# Side-chain changes in a nanobody modelled against a cupin family protein

The target was a quercetin dioxygenase-like cupin family protein.

Target sequence: MRRLLITTAVYAAFLLPAQAAETPLAAKSAKVTVVFDQALPNVPGKSMKGVLVEYGPGGFTPAHTHAHSAFIYATVLEGAIRSQVNDGPAKVYQKGENFSEKPGDRHAVSSNASDTEPAKLLAVFVVDTADTELTTLIK

Starting nanobody, numbered sequentially along the chain: QVQLQESGGGLVQAGGSLRLSCAVSGIDFTQVTAYWYRQAPGKQRELVAIIFFGGTTDYADSAKGRFTISRDNTKNTVYLQMDNLKPEDTAVYYCNAAFQLLSYWGQGTQVTVSS

Predicted complex (target, then binder):
């Protein structure tokens, strides 16, 4: 699944737009939506981005790195998320718990901890405003 | 397939104006944060202006007061109005569309400002 084509469905205004089916990081039951994107007026050259990640049961994001300037705070909004940053321990985070990633960190595991229930994660980036590419896949 | 097509570049005399356009297709433009970059020969590519998908904007110091970024979500197009152009504005101008965690580049359009 090198690219995920967007569903073309019987629709209305709420159909076609938001999900071109081909989000590279959404390869397996994950939906990624940027819900906030603003320059930080009090920190020159930096932006804050809010990224909502929704996992279906058993969903995951392939191993990846983020933009070299990115600091990320992530909090679980629904269900439970399994996460491993670098070679640290993989942990399961419950609703309301959080973790972070420092610039240059590798996100080795990011997945729904449940095979039966959905999960939802809000990732908040602080990143250089000029960095347009927020993620790079690793193998 | 995501495609970006820039247009509106060309040759202009110092003090003149140009309007660049970047038409975006293949993604939901209402969720795109769009950038204009430029690169002069022998220089590093530099950020010029940003328009966030929420409609707020930001500018490099070199562009403030002279350049205006805007968008039309009904045409899936971002614009760069460039006024009071100077020879140092001569560069290839690139559109970038950031969508979700990735971004896409156009091929660039040449702007040449003669003395």
């Amino acid at each position: 699944m090198r690219r995920l084509l967007i569903t073309t469905a019987v629709y209305a205004a709420f159909l076609l737009p938001a999900q071109a089916a081909e989000t590279p990081l959404a390869a397996k039951s994950a939906k990624v939506t940027v819900v906030f994107d603003q320059a930080l007026p009090n920190v020159p050259g930096k932006s804050m981005k809010g990224v909502l990640v929704e996992y279906g049961p058993g969903g995951f994001t392939p191993a990846h790195t983020h933009a070299h300037s990115a600091f990320i705070y992530a909090t679980v909004l629904e269900g439970a998320i399994r996460s491993q940053v670098n070679d640290g321990p993989a942990k399961v985070y419950q609703k309301g718990e959080n973790f972070s990633e420092k610039p240059g960190d590798r996100h080795a595991v990011s997945s729904n901890a449940s095979d039966t229930e959905p999960a939802k994660l809000l990732a908040v980036f602080v990143v250089d405003t000029a960095d347009t590419e927020l993620t790079t896949l690793i193998k | 397939q995501v495609q970006l097509q820039e247009s509106g570049g060309g040759l202009v005399q110092a003090g003149g104006s140009l309007r660049l356009s970047c038409a975006v297709s293949g993604i939901d433009f209402t969720q795109v944060t769009a950038y204009w970059y430029r690169q002069a020969p022998g220089k590093q590519r530099e950020l010029v202006a940003i328009i966030f998908f929420g409609g707020t904007t930001d500018y490099a110091d070199s562009a403030k007061g002279r350049f205006t970024i805007s968008r039309d979500n009904t045409k899936n197009t971002v614009y760069l109005q460039m006024d009071n152009l100077k020879p140092e504005d001569t560069a290839v101008y690139y559109c970038n569309a950031a969508f979700q965690l990735l971004s896409y580049w156009g091929q660039g359009t040449q702007v040449t400002v003669s003395s």

All structures were computed, and every gain or loss reflects how a prediction model rated the interface rather than a measurement.

## CDR3 position 99 and the CDR2 surface

The binder change F99W was predicted to be harmless, and the starting design remained the parent sequence. Neither the phenylalanine nor the larger tryptophan kept a consistent contact with the target, which probably explains why ring size mattered so little.

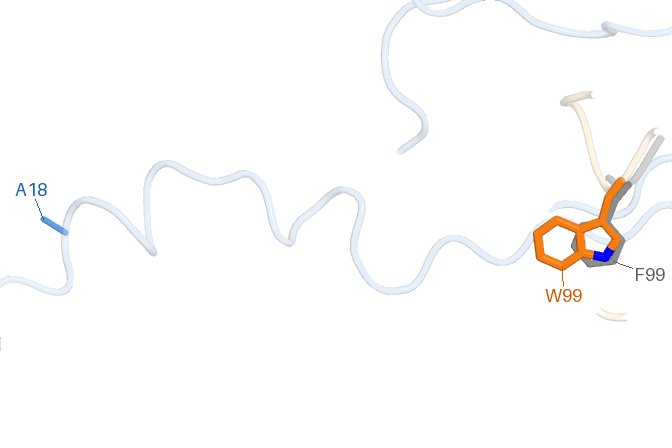
F99W near target A18, with the old side chain in gray, the new one in orange and target residues in blue. Dashes in these pictures mark polar contacts in a single prediction; the text counts only contacts that most of the models share.

The double mutant F52L/S103R gave a large predicted loss. In the parent sequence, F52 of CDR2 lay against target D37, Q38 and A39, while S103 of CDR3 hydrogen-bonded to target T132. The mutant could not be placed reliably, so either the missing ring or the bulky arginine may have been responsible.

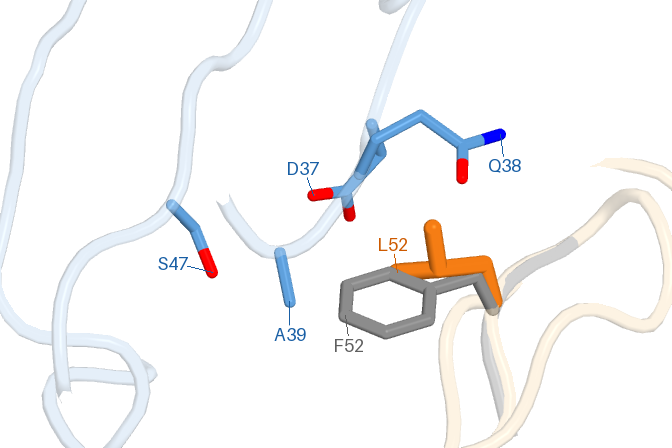
F52L, overlaid on the parent pose, with target D37, Q38, A39 and S47.

F52H was inferior by the score, and its binding geometry was uncertain. Histidine retains a flat ring but is smaller and more polar, so it may have covered target D37 to A39 less well than phenylalanine.

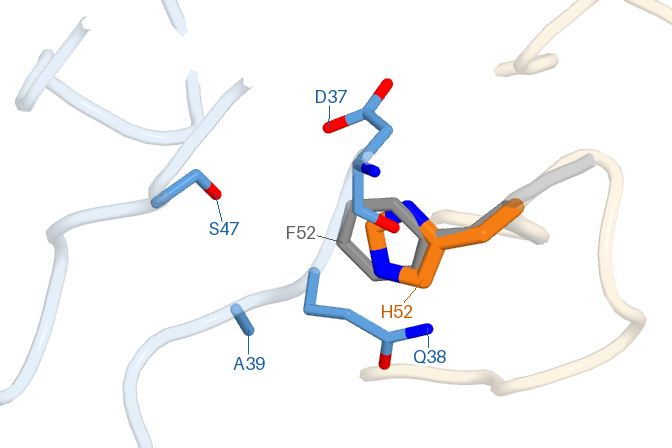
F52H, superimposed on the parent pose, beside target D37, Q38, A39 and S47.

For F52V, the predicted effect was strongly negative. No dependable complex emerged, and a short, branched valine probably could not span the same target stretch. Together with the milder histidine result, this suggested that ring shape mattered beyond hydrophobicity alone.

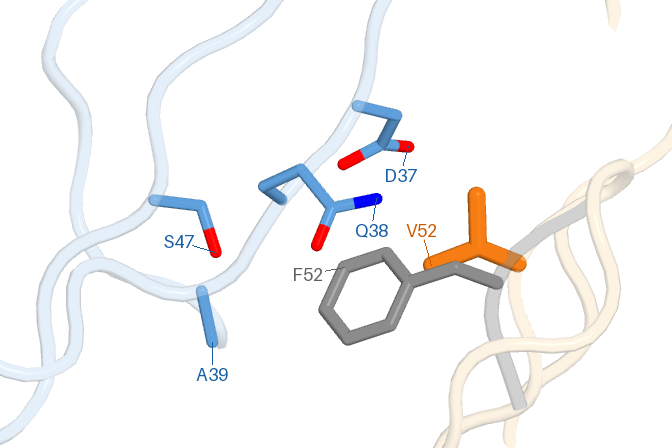
F52V with target D37, Q38, A39 and S47.

Combining F52W with S103D was predicted to be very harmful and left the docking unresolved. Tryptophan may have been too large for the phenylalanine site, or aspartate may have put an unfavorable charge beside target T132. The pair did not separate these possibilities.

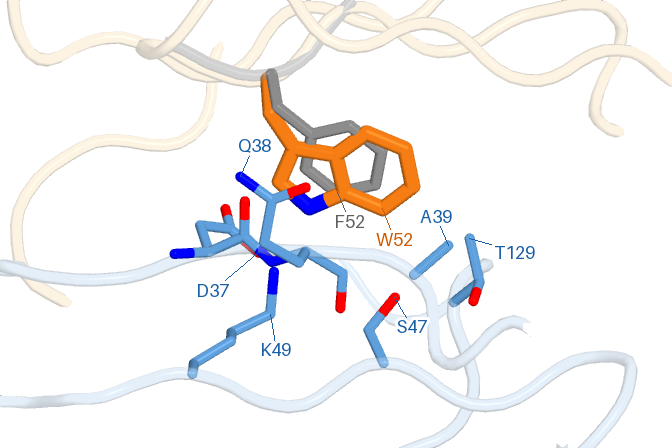
F52W, laid onto the parent pose, among target D37, Q38, A39, S47, K49 and T129.

## CDR3 contacts and neighboring loops

A98I brought a predicted loss. The original CDR3 alanine only grazed target T132, and the isoleucine mutant had no reliable placement. A branched, wholly nonpolar side chain may have been a poor match for this polar part of the target.

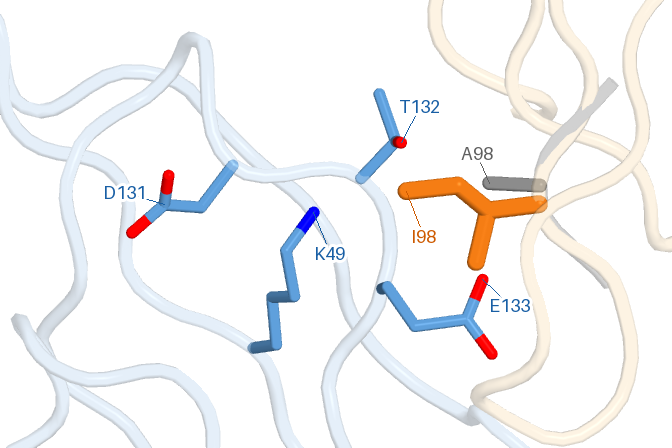
A98I, shown on the parent pose, with target K49, D131, T132 and E133.

The G26N/F53V mutant was far inferior by the score, with no trustworthy arrangement of the two chains. G26 in CDR1 had merely brushed target A20, whereas F53 in CDR2 had covered the target strand from V34 to D37. Shrinking that ring seemed the likelier cause, although replacing glycine could also have strained CDR1.

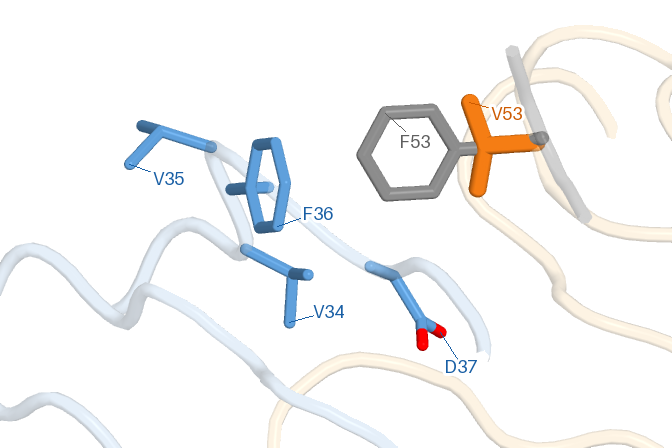
F53V beside target V34, V35, F36 and D37.

The predicted effect of L101T with L102R was negative. Binder L101 had nestled among target L25, V32, V51, L134 and T135, forming backbone hydrogen bonds with the last two, and binder L102 had rested against target P24 and E133. The mutant's position was uncertain. Losing hydrophobic burial at position 101 was a plausible cause, but it was not tested alone.

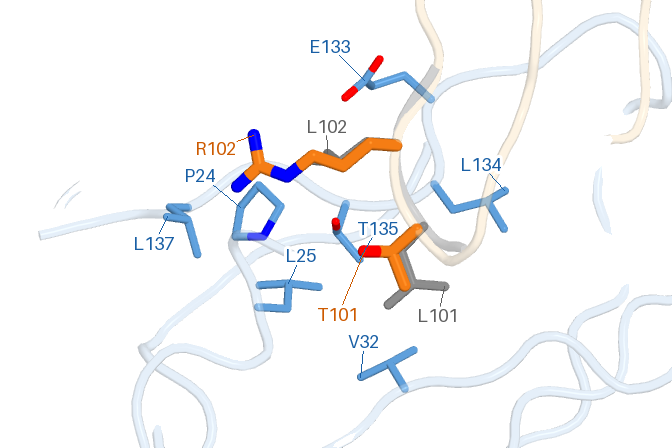
L101T and L102R, overlaid on the parent pose, with target P24, L25, V32, E133, L134, T135 and L137.

Q100P was predicted to be harmful and yielded no well-defined complex. The binder glutamine had hydrogen-bonded to target T23 and to the backbone of target V32. Proline cannot donate such bonds, and its ring may also have distorted CDR3.

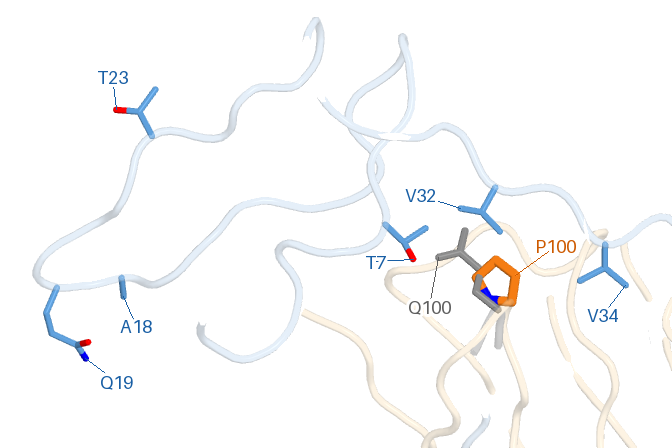
Q100P with target T7, A18, Q19, T23, V32 and V34.

## CDR1 position 28 and the CDR2 rings

With D28F came a predicted loss and an uncertain binding mode. This CDR1 aspartate had made no persistent contact with the target, so the contacts did not explain the result.

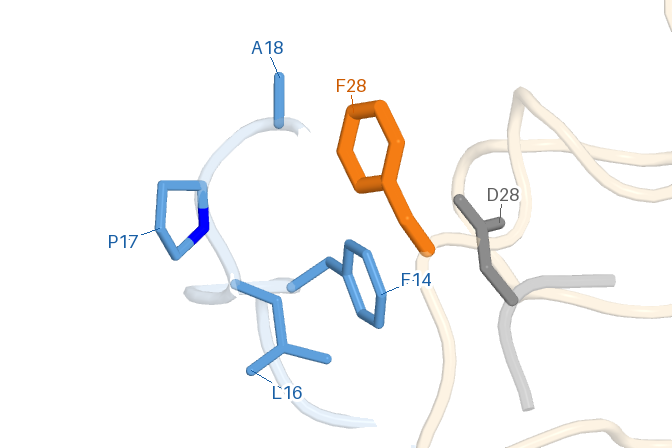
D28F near target F14, L16, P17 and A18.

Reversing the charge with D28K was also inferior by the score, again without a reliable pose. Since both an aromatic and a basic replacement fared poorly, the aspartate may have acted indirectly, perhaps by supporting the shape of the loop.

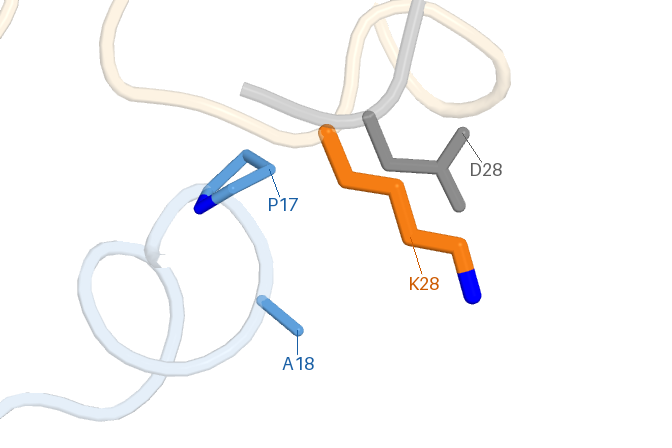
D28K near target P17 and A18.

F52S together with F53L produced a large predicted loss. The two binder rings had jointly covered target V34 to A39, and without them the model could not settle on a docking. This fitted a need for broad aromatic surfaces here, although the share due to F53L remained unknown.

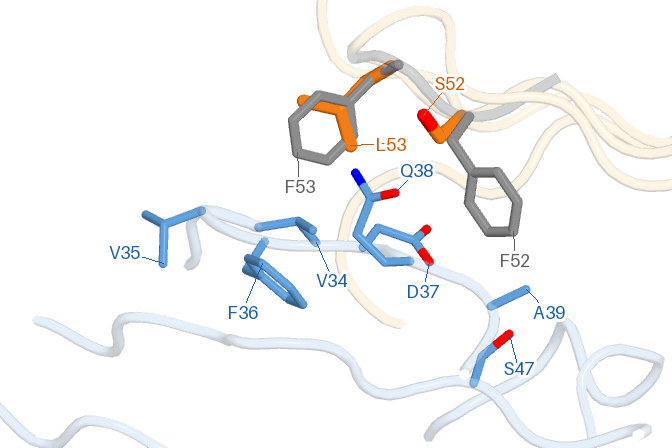
F53L and F52S along target V34 to A39, with target S47 also drawn.

## The surface around target T132, K49 and D37

The D58N/A98Q mutant was superior by the score and became the parent sequence. Where alanine had scarcely reached target T132, Q98 hydrogen-bonded to that residue's backbone and to target K49, and leaned against target L134. N58 in CDR2 stayed peripheral, adding a faint contact with target T129 to the existing one with target A39. Elsewhere, binder L102 met target T23 and binder W105 bonded to target E133, while binder S103 lost its bond to target T132. Glutamine's reach and polar tip offered the likelier explanation, but neither change was isolated.

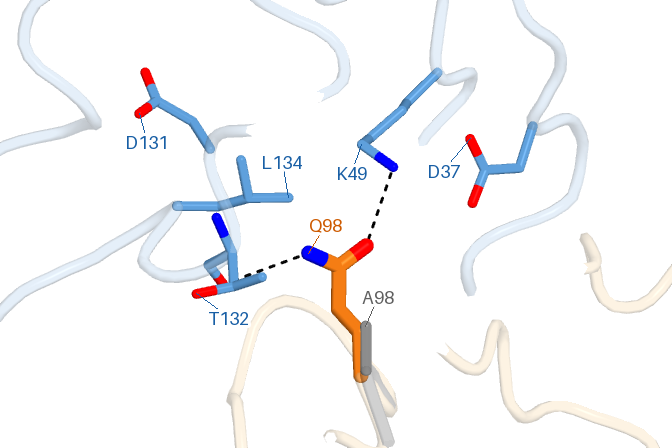
A98Q with target D37, K49, D131, T132 and L134.

N96Y gave a further predicted gain and was carried forward. The CDR3 asparagine had simply rested against target T132, whereas tyrosine kept that contact and added a hydrogen bond to its backbone. The pose shifted, bringing binder N58 against target A39 and letting binder S103 bond to the target T132 backbone. In exchange, binder Q98 lost its bond to that backbone, and binder Y35 and L101 lost contact with target T132 and F125, respectively. The benefit may therefore have come from the rearrangement as well as the tyrosine itself.

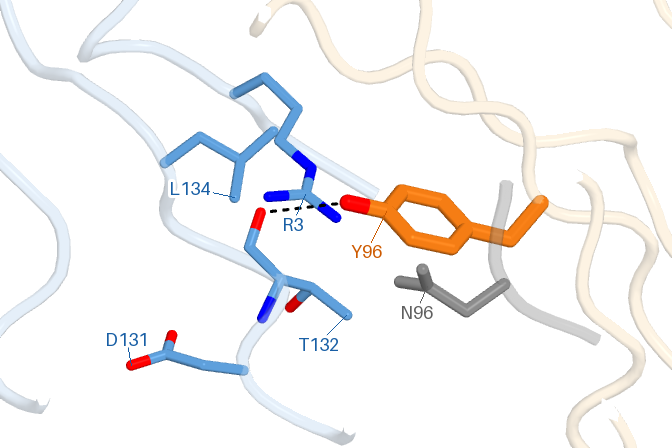
N96Y with target R3, D131, T132 and L134.

Changing Y35E and L102N together was predicted to be very harmful. Binder Y35 in CDR1 had by then only skimmed target K49 and T129, and binder L102 had lain against target T23. The mutant lacked a credible pose. Both changes replaced bulky, largely nonpolar side chains with more polar ones, but these modest contacts did not readily explain so large a loss.

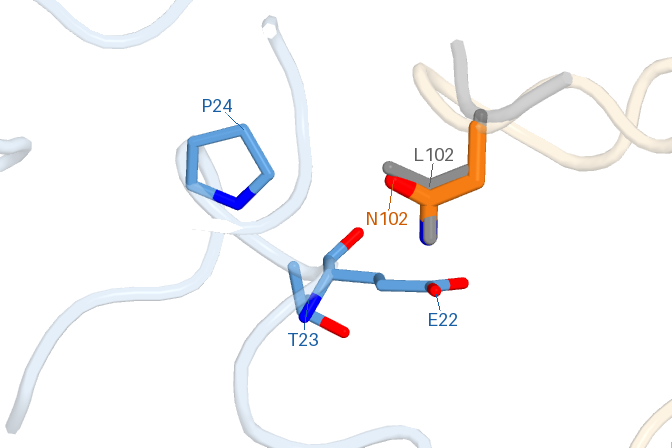
L102N, superimposed on the parent pose, with target E22, T23 and P24.

The binder change T33S was predicted to be helpful and entered the parent sequence. Threonine and serine both hydrogen-bonded to target D37 from CDR1, so the contacts showed no clear reason for the gain. Removing the methyl group may have let the hydroxyl sit more comfortably.

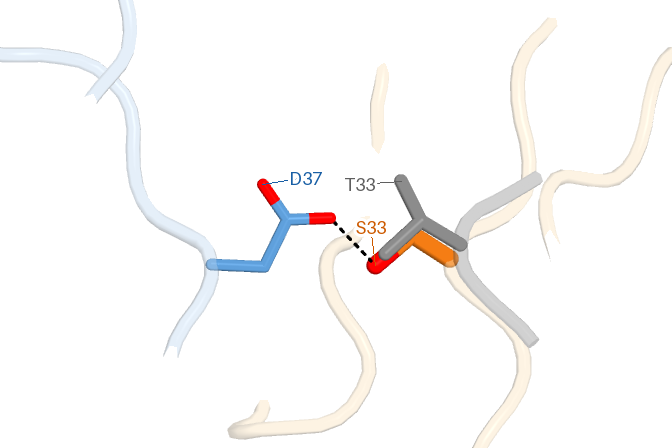
T33S beside target D37.

At the same binder position, S33R had a strongly negative predicted effect, and no reliable complex was obtained. Arginine could in principle pair with target D37, but it was probably too long for a site where serine had outperformed even threonine.

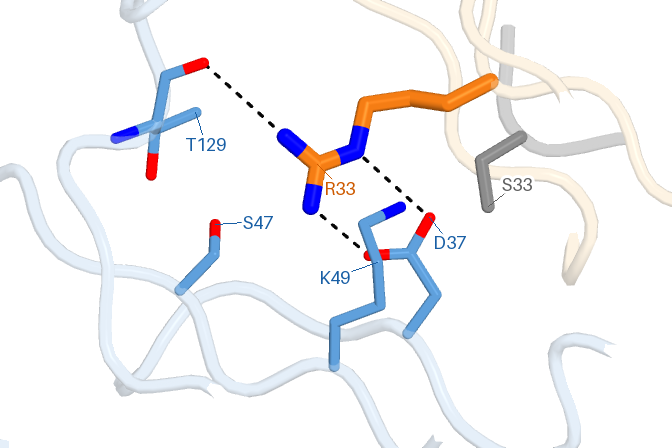
S33R among target D37, S47, K49 and T129.

Q98R was far inferior by the score, and the parent sequence was retained. The binder glutamine had hydrogen-bonded to target K49 and touched target L134, whereas the arginine mutant could not be positioned with confidence. Arginine cannot accept a hydrogen bond from lysine, and the two positive charges would be expected to repel.

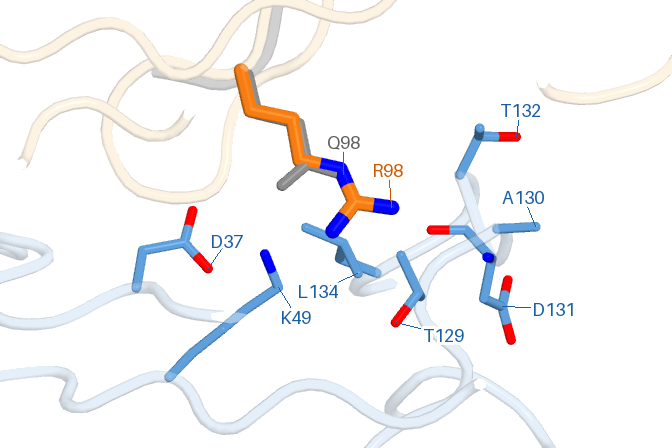
Q98R, laid onto the parent pose, with target D37, K49, T129 to T132 and L134.

## The interface as a whole

The best design carried T33S, D58N, N96Y and A98Q. It was far superior to the starting nanobody by the score, and its interface was predicted with confidence.

Final sequence: QVQLQESGGGLVQAGGSLRLSCAVSGIDFTQVSAYWYRQAPGKQRELVAIIFFGGTTNYADSAKGRFTISRDNTKNTVYLQMDNLKPEDTAVYYCYAQFQLLSYWGQGTQVTVSS

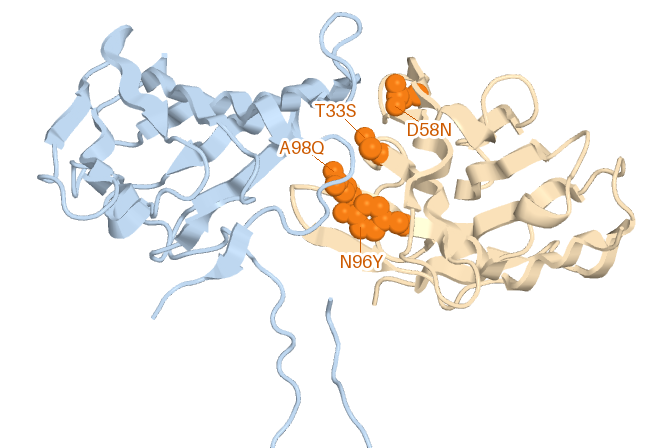
The final complex, with the target in pale blue, the binder in pale orange and side chains that differ from the start as orange spheres.

Along the target strand from V34 to A39, the predictions favored phenylalanines at binder positions 52 and 53, with the clearest evidence for 52. They also favored a small hydroxyl at binder position 33 for target D37, and a long, neutral amide at 98 for target K49.

Around target T132, the preferred design placed tyrosine at binder position 96, accompanied by S103 and framework residues Y37 and W105. Binder Y37 also bonded to the backbone of target A130, while binder L47 and I50 lay against target A130 and T129. In the final model, binder Q100 touched target T33 and bonded to the backbone of target V34, and binder L101 filled a hydrophobic patch formed by target L25, V34, V51 and L134. These contacts supported keeping a hydrogen-bonding side chain at 100 and a nonpolar one at 101.

The predictions argued against smaller side chains at binder position 52, arginine at 33 or 98, isoleucine at 98, proline at 100, and phenylalanine or lysine at 28. More tentatively, because the changes came in pairs, they disfavored shrinking F53, enlarging F52, placing a charge at 103, or making positions 35, 101 and 102 more polar.